# Mutations in a minibinder against a YkgJ family cysteine cluster protein

The target is a YkgJ family cysteine cluster protein from Spirochaetales.

Target sequence: MQQKDISPFYADGLHFSCTQCSACCRFDPGFVFLSETDVNCLARALDLTYTDFIEVYCRWIPAGGGYEQLSLKERSNYDCIFWKNGCSVYESRPLQCRTYPFWSSIVLTEESWKAVKAECPGIDRGQWHSKEEIEDQLRKREQNPIVVRRR

Starting binder sequence: SLRKKSIKKVEKFLKKLEKALKKGAKNGGRIIIVDEEGEKILNPRDAYEYAFGFLDELAEYLEEEELYDYENEIIDLFKEQFPYLPFRDQQ

This is the structural model for those sequences.
């Protein structure tokens, strides 16, 4: 594909600010996948070894091709394991949580972005984020792949 | 053949899954799947694991490339209806 790519729908930037509503941490939020850097940061914050952090706080999720991806555990009500009247590790949040809502799946189209607005009150509100800032967030995810293992 | 039967089962499942995800996206993420054990009401993350479990039970009867294509189809179906939830690192 040549440099004739269509400009992304977010070319003029997007508005977002976290309202700390906790919707992304509570009740069926999906998986919280971890990069190696995320595990190191969280383990350090909790004064645990890398291995002990995984054993205590993580589980493995099928990802296809005979591989699994590392995720945080959840409580029986599907809250994130670190939800305790707020994120108890907010300053050490995984990259997935830090880059939300600027994920490739969310910013793919105007429709995917609009779908998130129903779930997140900070969408289209608050601080302006340029195309370049959004693309920096996407690159951070690409540069910090999720920890995988063979099943 | 077992392969032909397995392909038919997977394709039937994928059609049912697509419909269930579309309805679930409009019903607070409550995904209803019916199998031989009965009706299951699943949230999106449990439905994702269920779908991969279904495919895994049939994997030995499929060619490797077919399995890969079905895995990607499952992932795409979930991302289409729930783009704000993570299901794989290639989001």
């Amino acid at each position: 594909m040549q440099q004739k790519d269509i400009s992304p729908f977010y070319a003029d930037g997007l508005h977002f600010s976290c309202t700390q509503c906790s919707a992304c941490c509570r009740f069926d939020p999906g998986f919280v996948f971890l990069s190696e850097t995320d595990v190191n940061c969280l383990a350090r914050a909790l004064d645990l070894t890398y291995t002990d952090f995984i054993e205590v706080y993580c589980r493995w999720i099928p990802a296809g091709g005979g591989y699994e991806q590392l995720s945080l555990k959840e409580r029986s009500n599907y809250d994130c394991i670190f939800w305790k009247n707020g994120c108890s590790v907010y300053e050490s949040r995984p990259l997935q949580c830090r880059t939300y809502p600027f994920w490739s799946s969310i910013v793919l189209t105007e429709e995917s972005w609009k779908a998130v607005k129903a779930e997140c009150p900070g969408i289209d509100r608050g601080q302006w984020h340029s195309k370049e800032e959004i693309e920096d967030q996407l690159r951070k995810r690409e540069q910090n792949p999720i920890v995988v293992r063979r099943r | 053949s077992l392969r032909k039967k397995s392909i038919k089962k997977v394709e039937k499942f994928l059609k049912k899954l697509e419909k269930a995800l579309k309805k679930g996206a409009k019903n607070g993420g409550r995904i209803i799947i019916v199998d031989e054990e009965g009706e299951k009401i699943l949230n999106p993350r449990d439905a994702y694991e269920y779908a991969f479990g279904f495919l895994d039970e049939l994997a030995e009867y499929l060619e490797e490339e077919e399995l890969y294509d079905y895995e990607n189809e499952i992932i795409d179906l979930f991302k289409e209806q729930f783009p704000y939830l993570p299901f794989r690192d290639q989001q």

Every structure and outcome here comes from computational prediction, and none from an assay.

## p.Ile75Val

The first candidate shortens Ile75, in helix 3 of the binder, to valine, and the change is predicted to be helpful. Isoleucine only grazes target Ala63, while valine lies lightly against both Ala63 and Gly64. Nearby, binder Glu71 gains a hydrogen bond to the backbone of target Gly66. Since valine makes so little contact itself, the benefit may come from letting helix 3 settle against this stretch of the target. This candidate becomes the parent, the design on which further mutations are made and judged.

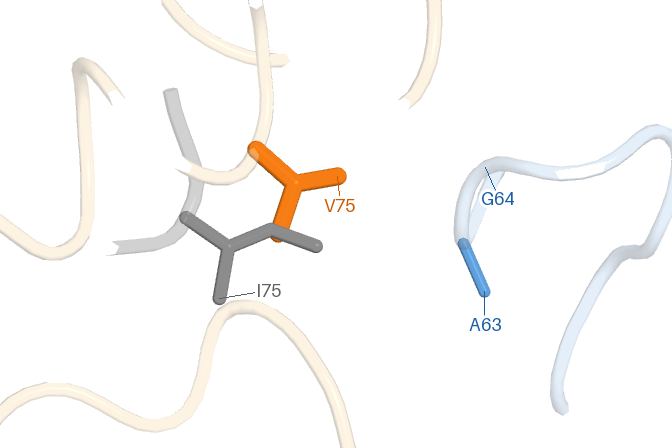
Close-up of p.Ile75Val, with the old side chain in gray, the new one in orange, and target Ala63 and Gly64 in blue. In every panel, a dashed line is a polar contact in that particular model; some don't hold up in repeat predictions, and the text doesn't count them.

## p.Phe52Ile

With isoleucine in place of Phe52, in binder helix 2, the modelled interface deteriorates. The phenyl ring rests against target Pro62 and Gly64, whereas isoleucine keeps only Pro62. Binder Glu71 also loses its contact with target Gly64 and its hydrogen bond to Gly65, and new contacts elsewhere, such as binder Asn72 with target Gly64, do not compensate. A flat ring probably covers this proline and glycine surface better than a short, branched side chain. The parent keeps Phe52.

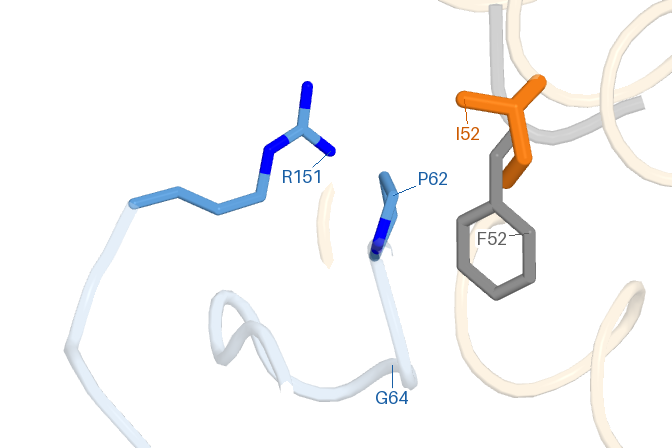
The p.Phe52Ile site, with target Pro62, Gly64 and Arg151.

## p.Glu71Thr

Changing Glu71 in binder helix 3 to threonine is expected to hurt. In the parent, glutamate lies against target Gly64, accepts hydrogen bonds from the backbone of Gly65 and Gly66, and forms a salt bridge with Arg151. Threonine merely brushes target Ala63 and Gly64, and the hydrogen bond from binder Tyr48 to target Pro62 also disappears. Glycines leave their backbone accessible to a carboxylate, and threonine seems to lack the reach and charge to use it. The mutation is set aside.

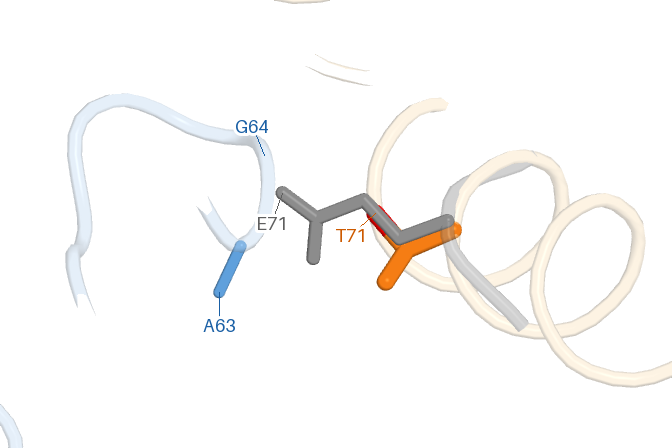
The p.Glu71Thr site beside target Ala63 and Gly64, with the old binder laid onto the new pose.

## p.Asp56Glu

Lengthening Asp56 to glutamate, in binder helix 2, is predicted to be harmless but brings no gain. Aspartate forms a salt bridge with target Arg151, while glutamate makes only marginal contact with it. Binder Asp89 also loses contact with target Ile146. The unchanged ranking suggests that the exact geometry of this charge pair matters little, and the parent retains Asp56.

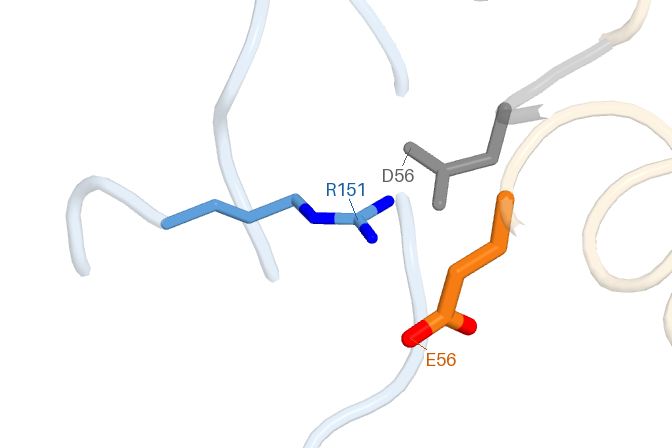
Close-up of p.Asp56Glu with target Arg151.

## p.Glu71His

A candidate with histidine at binder position 71 ranks far worse than the parent. It cannot be placed reliably on the target, so there are no new contacts to interpret. Histidine is bulkier than glutamate and mostly neutral, which plausibly makes it a poor partner for the target's glycine backbone and Arg151. Glu71 stays.

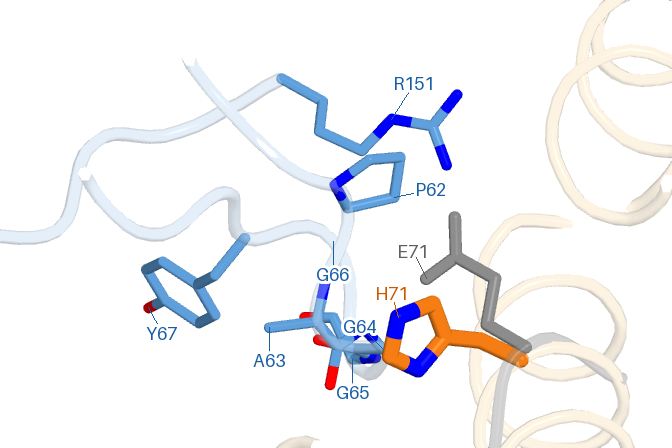
The p.Glu71His variant laid onto the parent's pose, with target Pro62 through Tyr67 and Arg151.

## p.Glu71Ser

Serine at the same helix 3 position is predicted to impair binding severely. Again, the prediction gives no trustworthy arrangement of the complex. Serine is small, so crowding is an unlikely cause. As with threonine, its hydroxyl probably sits too close to the helix to replace the bonds that glutamate makes to target Gly65 and Gly66. The parent is unchanged.

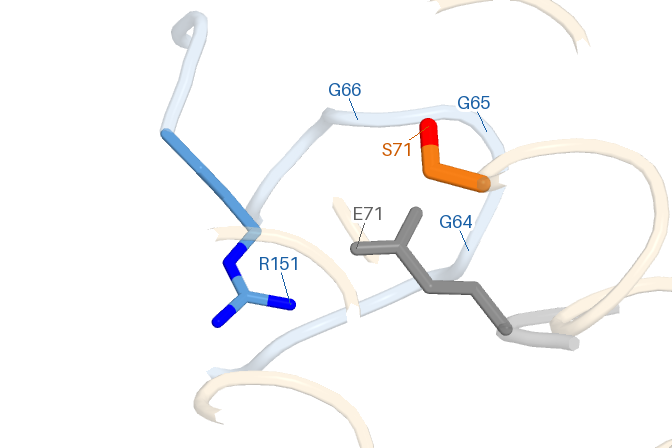
The p.Glu71Ser variant laid onto the parent's pose, near target Gly64, Gly65, Gly66 and Arg151.

## p.Tyr48Phe

Replacing Tyr48 in binder helix 2 with phenylalanine is predicted to be harmful. Tyrosine sets its ring against target Phe31 and Ile61 and hydrogen-bonds to the backbone of Pro62. Phenylalanine still meets Phe31 and touches Pro62, but it has no hydroxyl to make that bond. Because the hydroxyl is the only chemical difference, the polar link is likely to be a real part of tyrosine's contribution. Tyr48 is retained.

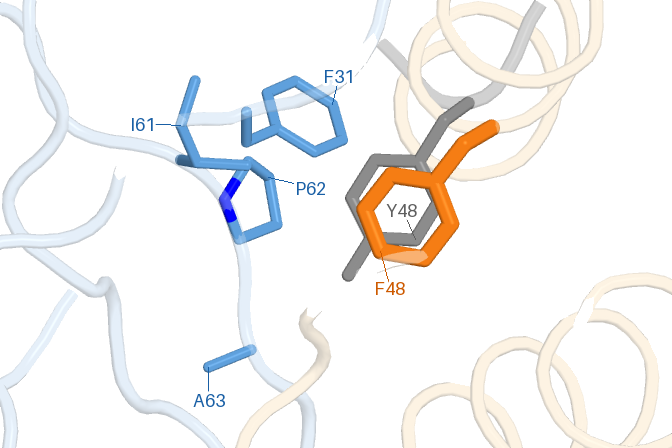
The p.Tyr48Phe site, with target Phe31, Ile61, Pro62 and Ala63.

## p.Tyr48Met

When binder Tyr48 becomes methionine, the candidate ranks much worse. Its position on the target is too uncertain for contacts to be assigned. Methionine is hydrophobic, but it offers neither a hydrogen bond donor for target Pro62 nor a ring for Phe31. The larger penalty than with phenylalanine suggests that the ring matters in its own right. The mutation is dropped.

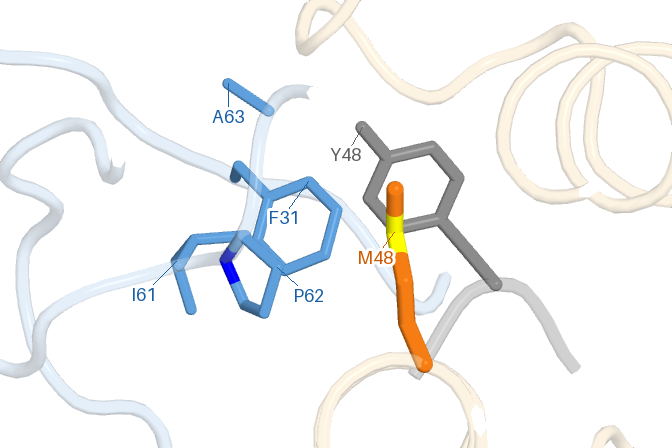
Close-up of p.Tyr48Met, showing target Phe31 and Ile61 through Ala63.

## p.Glu71Arg

Substituting arginine for Glu71 in binder helix 3 is expected to hurt badly. No dependable model of the complex emerges, so any explanation rests on the parent. Arginine has ample length, but it donates hydrogen bonds where glutamate accepts them, and it would bring a positive charge toward target Arg151. Taken with threonine, histidine and serine, it points to a need for both reach and an acidic tip. The parent keeps its glutamate.

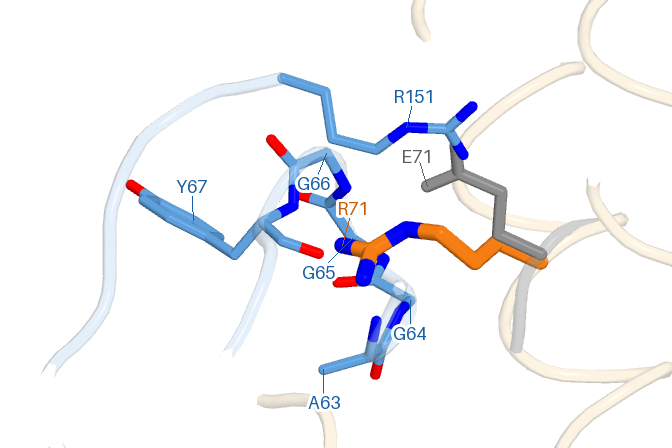
The p.Glu71Arg variant laid onto the parent's pose, with target Ala63 through Tyr67 and Arg151.

## p.Phe52Trp

Enlarging Phe52 to tryptophan, in binder helix 2, is predicted to be very harmful. The prediction does not settle on a credible binding mode. The parent's ring fits against target Pro62 and Gly64, and the larger indole may not be accommodated there. Since isoleucine also ranks worse, the site appears to select for shape as well as hydrophobicity. Phe52 remains.

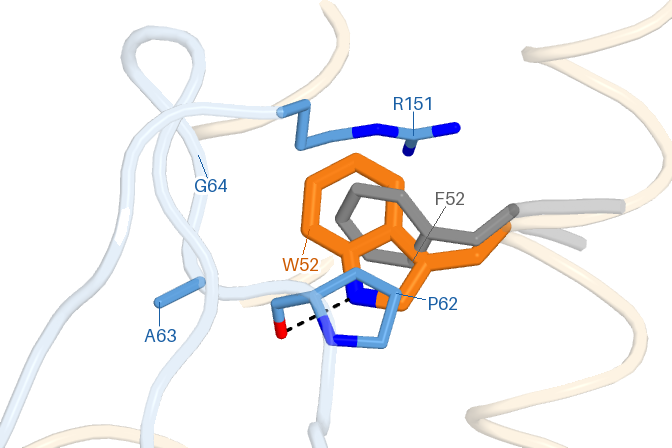
The p.Phe52Trp site, with target Pro62, Ala63, Gly64 and Arg151.

## p.Arg45His

Exchanging Arg45 in binder helix 2 for histidine leaves the ranking about the same. Arginine contacts target Pro29 and Phe31, hydrogen-bonds to the backbone of Gly30, and forms a salt bridge with Glu74. Histidine gives up those polar links but lies against Pro29, Gly30 and Phe31. Covering this target loop may therefore matter more than pairing charges. With nothing gained, the parent keeps Arg45.

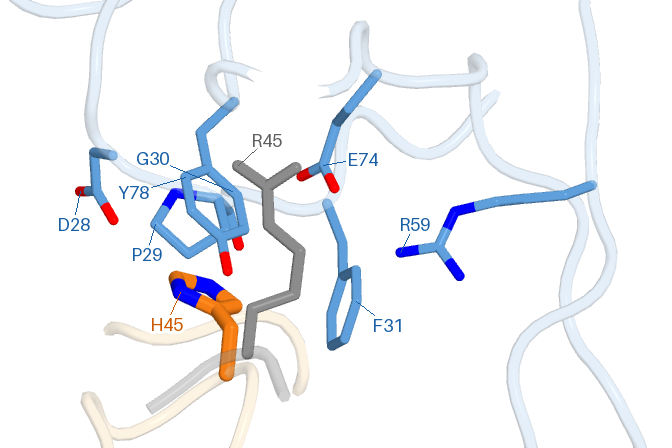
Close-up of p.Arg45His among target Asp28 through Phe31, Arg59, Glu74 and Tyr78.

## p.Tyr48Trp

Tryptophan in place of binder Tyr48 is predicted to impair binding. It preserves both the contact with target Phe31 and the hydrogen bond to the Pro62 backbone, but no longer rests against Ile61. Binder Glu49 also loses contact with target Phe31, while binder Leu85 gains one with target Gly30. A ring and a donor are apparently not enough, and tyrosine probably presents them in a better-fitting geometry. The mutation is not carried forward.

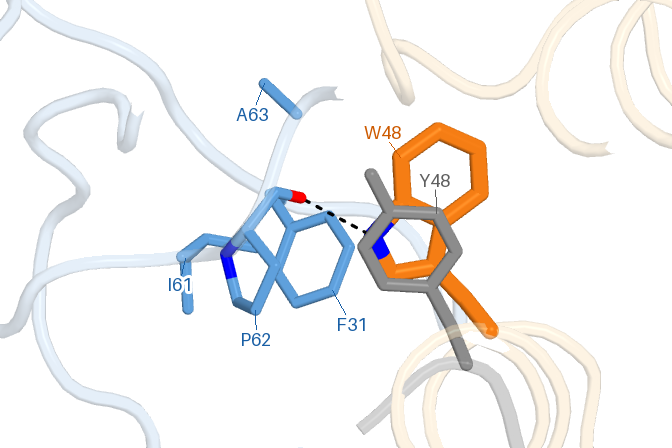
The p.Tyr48Trp site beside target Phe31, Ile61, Pro62 and Ala63.

## p.Leu85Tyr

When Leu85, in the binder's C-terminal loop, becomes tyrosine, the modelled interface improves. Leucine touches only target Pro29. Tyrosine keeps that contact, extends along Asp28 and forms a hydrogen bond with it. A ring with a polar tip seems well suited to a target loop where a proline adjoins an acid. The gain comes even though binder Pro86 loses contact with target Phe33 and Gln96, and binder Asp89 with target Ile146. The new parent is p.Ile75Val/p.Leu85Tyr.

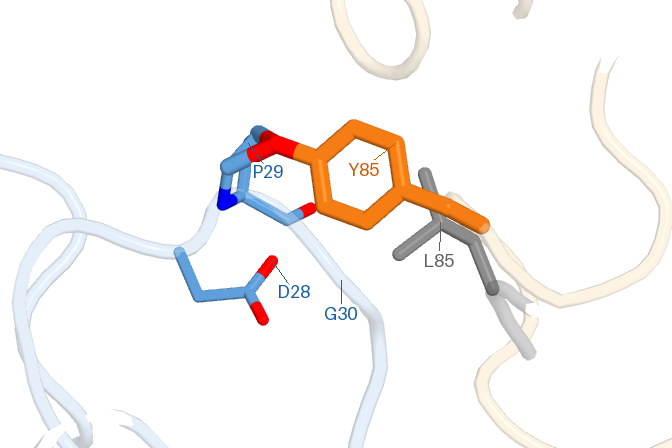
Close-up of p.Leu85Tyr with target Asp28, Pro29 and Gly30.

## p.Arg88Pro

Replacing Arg88 with proline, further along the same binder loop, is expected to help. In the parent, arginine forms a salt bridge with target Asp28, hydrogen-bonds to the backbone of Cys24, and touches Gly30 and Trp103. Proline occupies a different, largely hydrophobic patch made of target Phe31, Phe33, Ile61, Ala63 and Gln69. Target Asp28 finds other partners, gaining a hydrogen bond from binder Asn43 and a salt bridge with binder Arg45, both of which lose contact with target Pro29.

The benefit may come from nonpolar packing, from proline stiffening the loop, or from the rearrangement around Asp28, and this candidate cannot separate them. The mutation joins the parent.

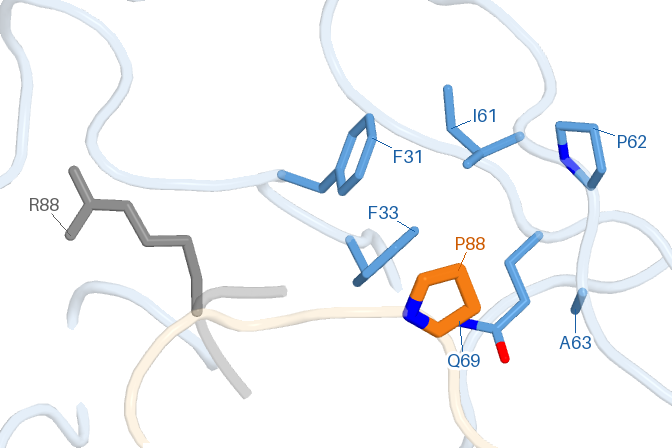
The p.Arg88Pro site with target Phe31, Phe33, Ile61 through Ala63 and Gln69, the old binder laid onto the new pose.

## p.Tyr68Phe

Converting Tyr68 in binder helix 3 to phenylalanine is predicted to be neutral. Either ring lies against target Gly65 and Gly66, although binder Asn43 loses contact with target Tyr78 in the variant. Unlike the hydroxyl of binder Tyr48, this one makes no hydrogen bond to the target, which may be why it is dispensable. The parent keeps Tyr68.

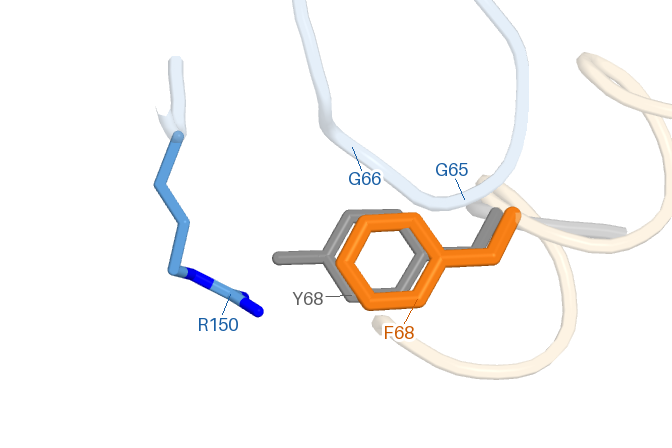
Close-up of p.Tyr68Phe with target Gly65, Gly66 and Arg150.

## p.Ile75Val/p.Leu85Tyr/p.Arg88Pro

The best design of the series carries p.Ile75Val/p.Leu85Tyr/p.Arg88Pro. It ranks far better than the starting binder, and its interface is predicted with confidence.

Final binder sequence: SLRKKSIKKVEKFLKKLEKALKKGAKNGGRIIIVDEEGEKILNPRDAYEYAFGFLDELAEYLEEEELYDYENEIVDLFKEQFPYYPFPDQQ

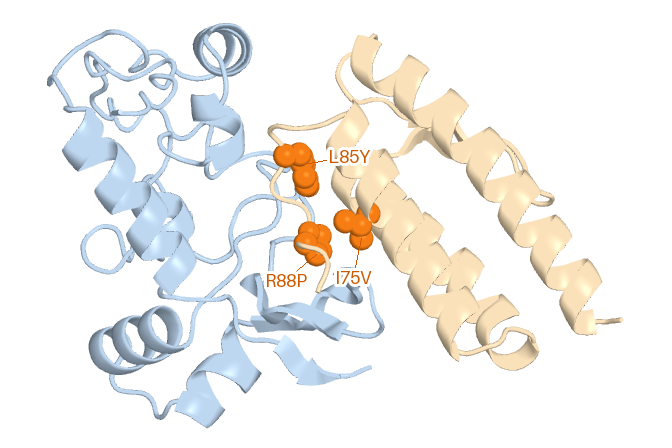
The whole final complex, with the target in pale blue, the binder in pale orange, and the side chains of binder Val75, Tyr85 and Pro88 as orange spheres.

## What this target wants from a binder

The predictions favor a binder that covers target Phe31 and engages the backbone from Pro62 to Gly66. The most demanding binder positions tested all face this region. Position 48 does best with tyrosine, whose ring meets target Phe31 and Ile61 while its hydroxyl bonds to Pro62. Position 52 favors a phenyl ring against Pro62, and position 71 favors glutamate, whose carboxylate reaches the backbone of Gly65 and Gly66. Close by, valine is preferred to isoleucine at position 75.

In the binder's C-terminal loop, the predictions favor tyrosine at position 85, bonded to target Asp28, and proline at position 88, against the patch around target Phe31, Phe33 and Ile61. Binder positions 45, 56 and 68 look more tolerant, accepting histidine, glutamate and phenylalanine respectively with little predicted change.

The changes to avoid, on these predictions, are a short, neutral or positive side chain at position 71, a branched or oversized one at position 52, and any replacement at position 48 that removes the hydroxyl or removes or enlarges the ring.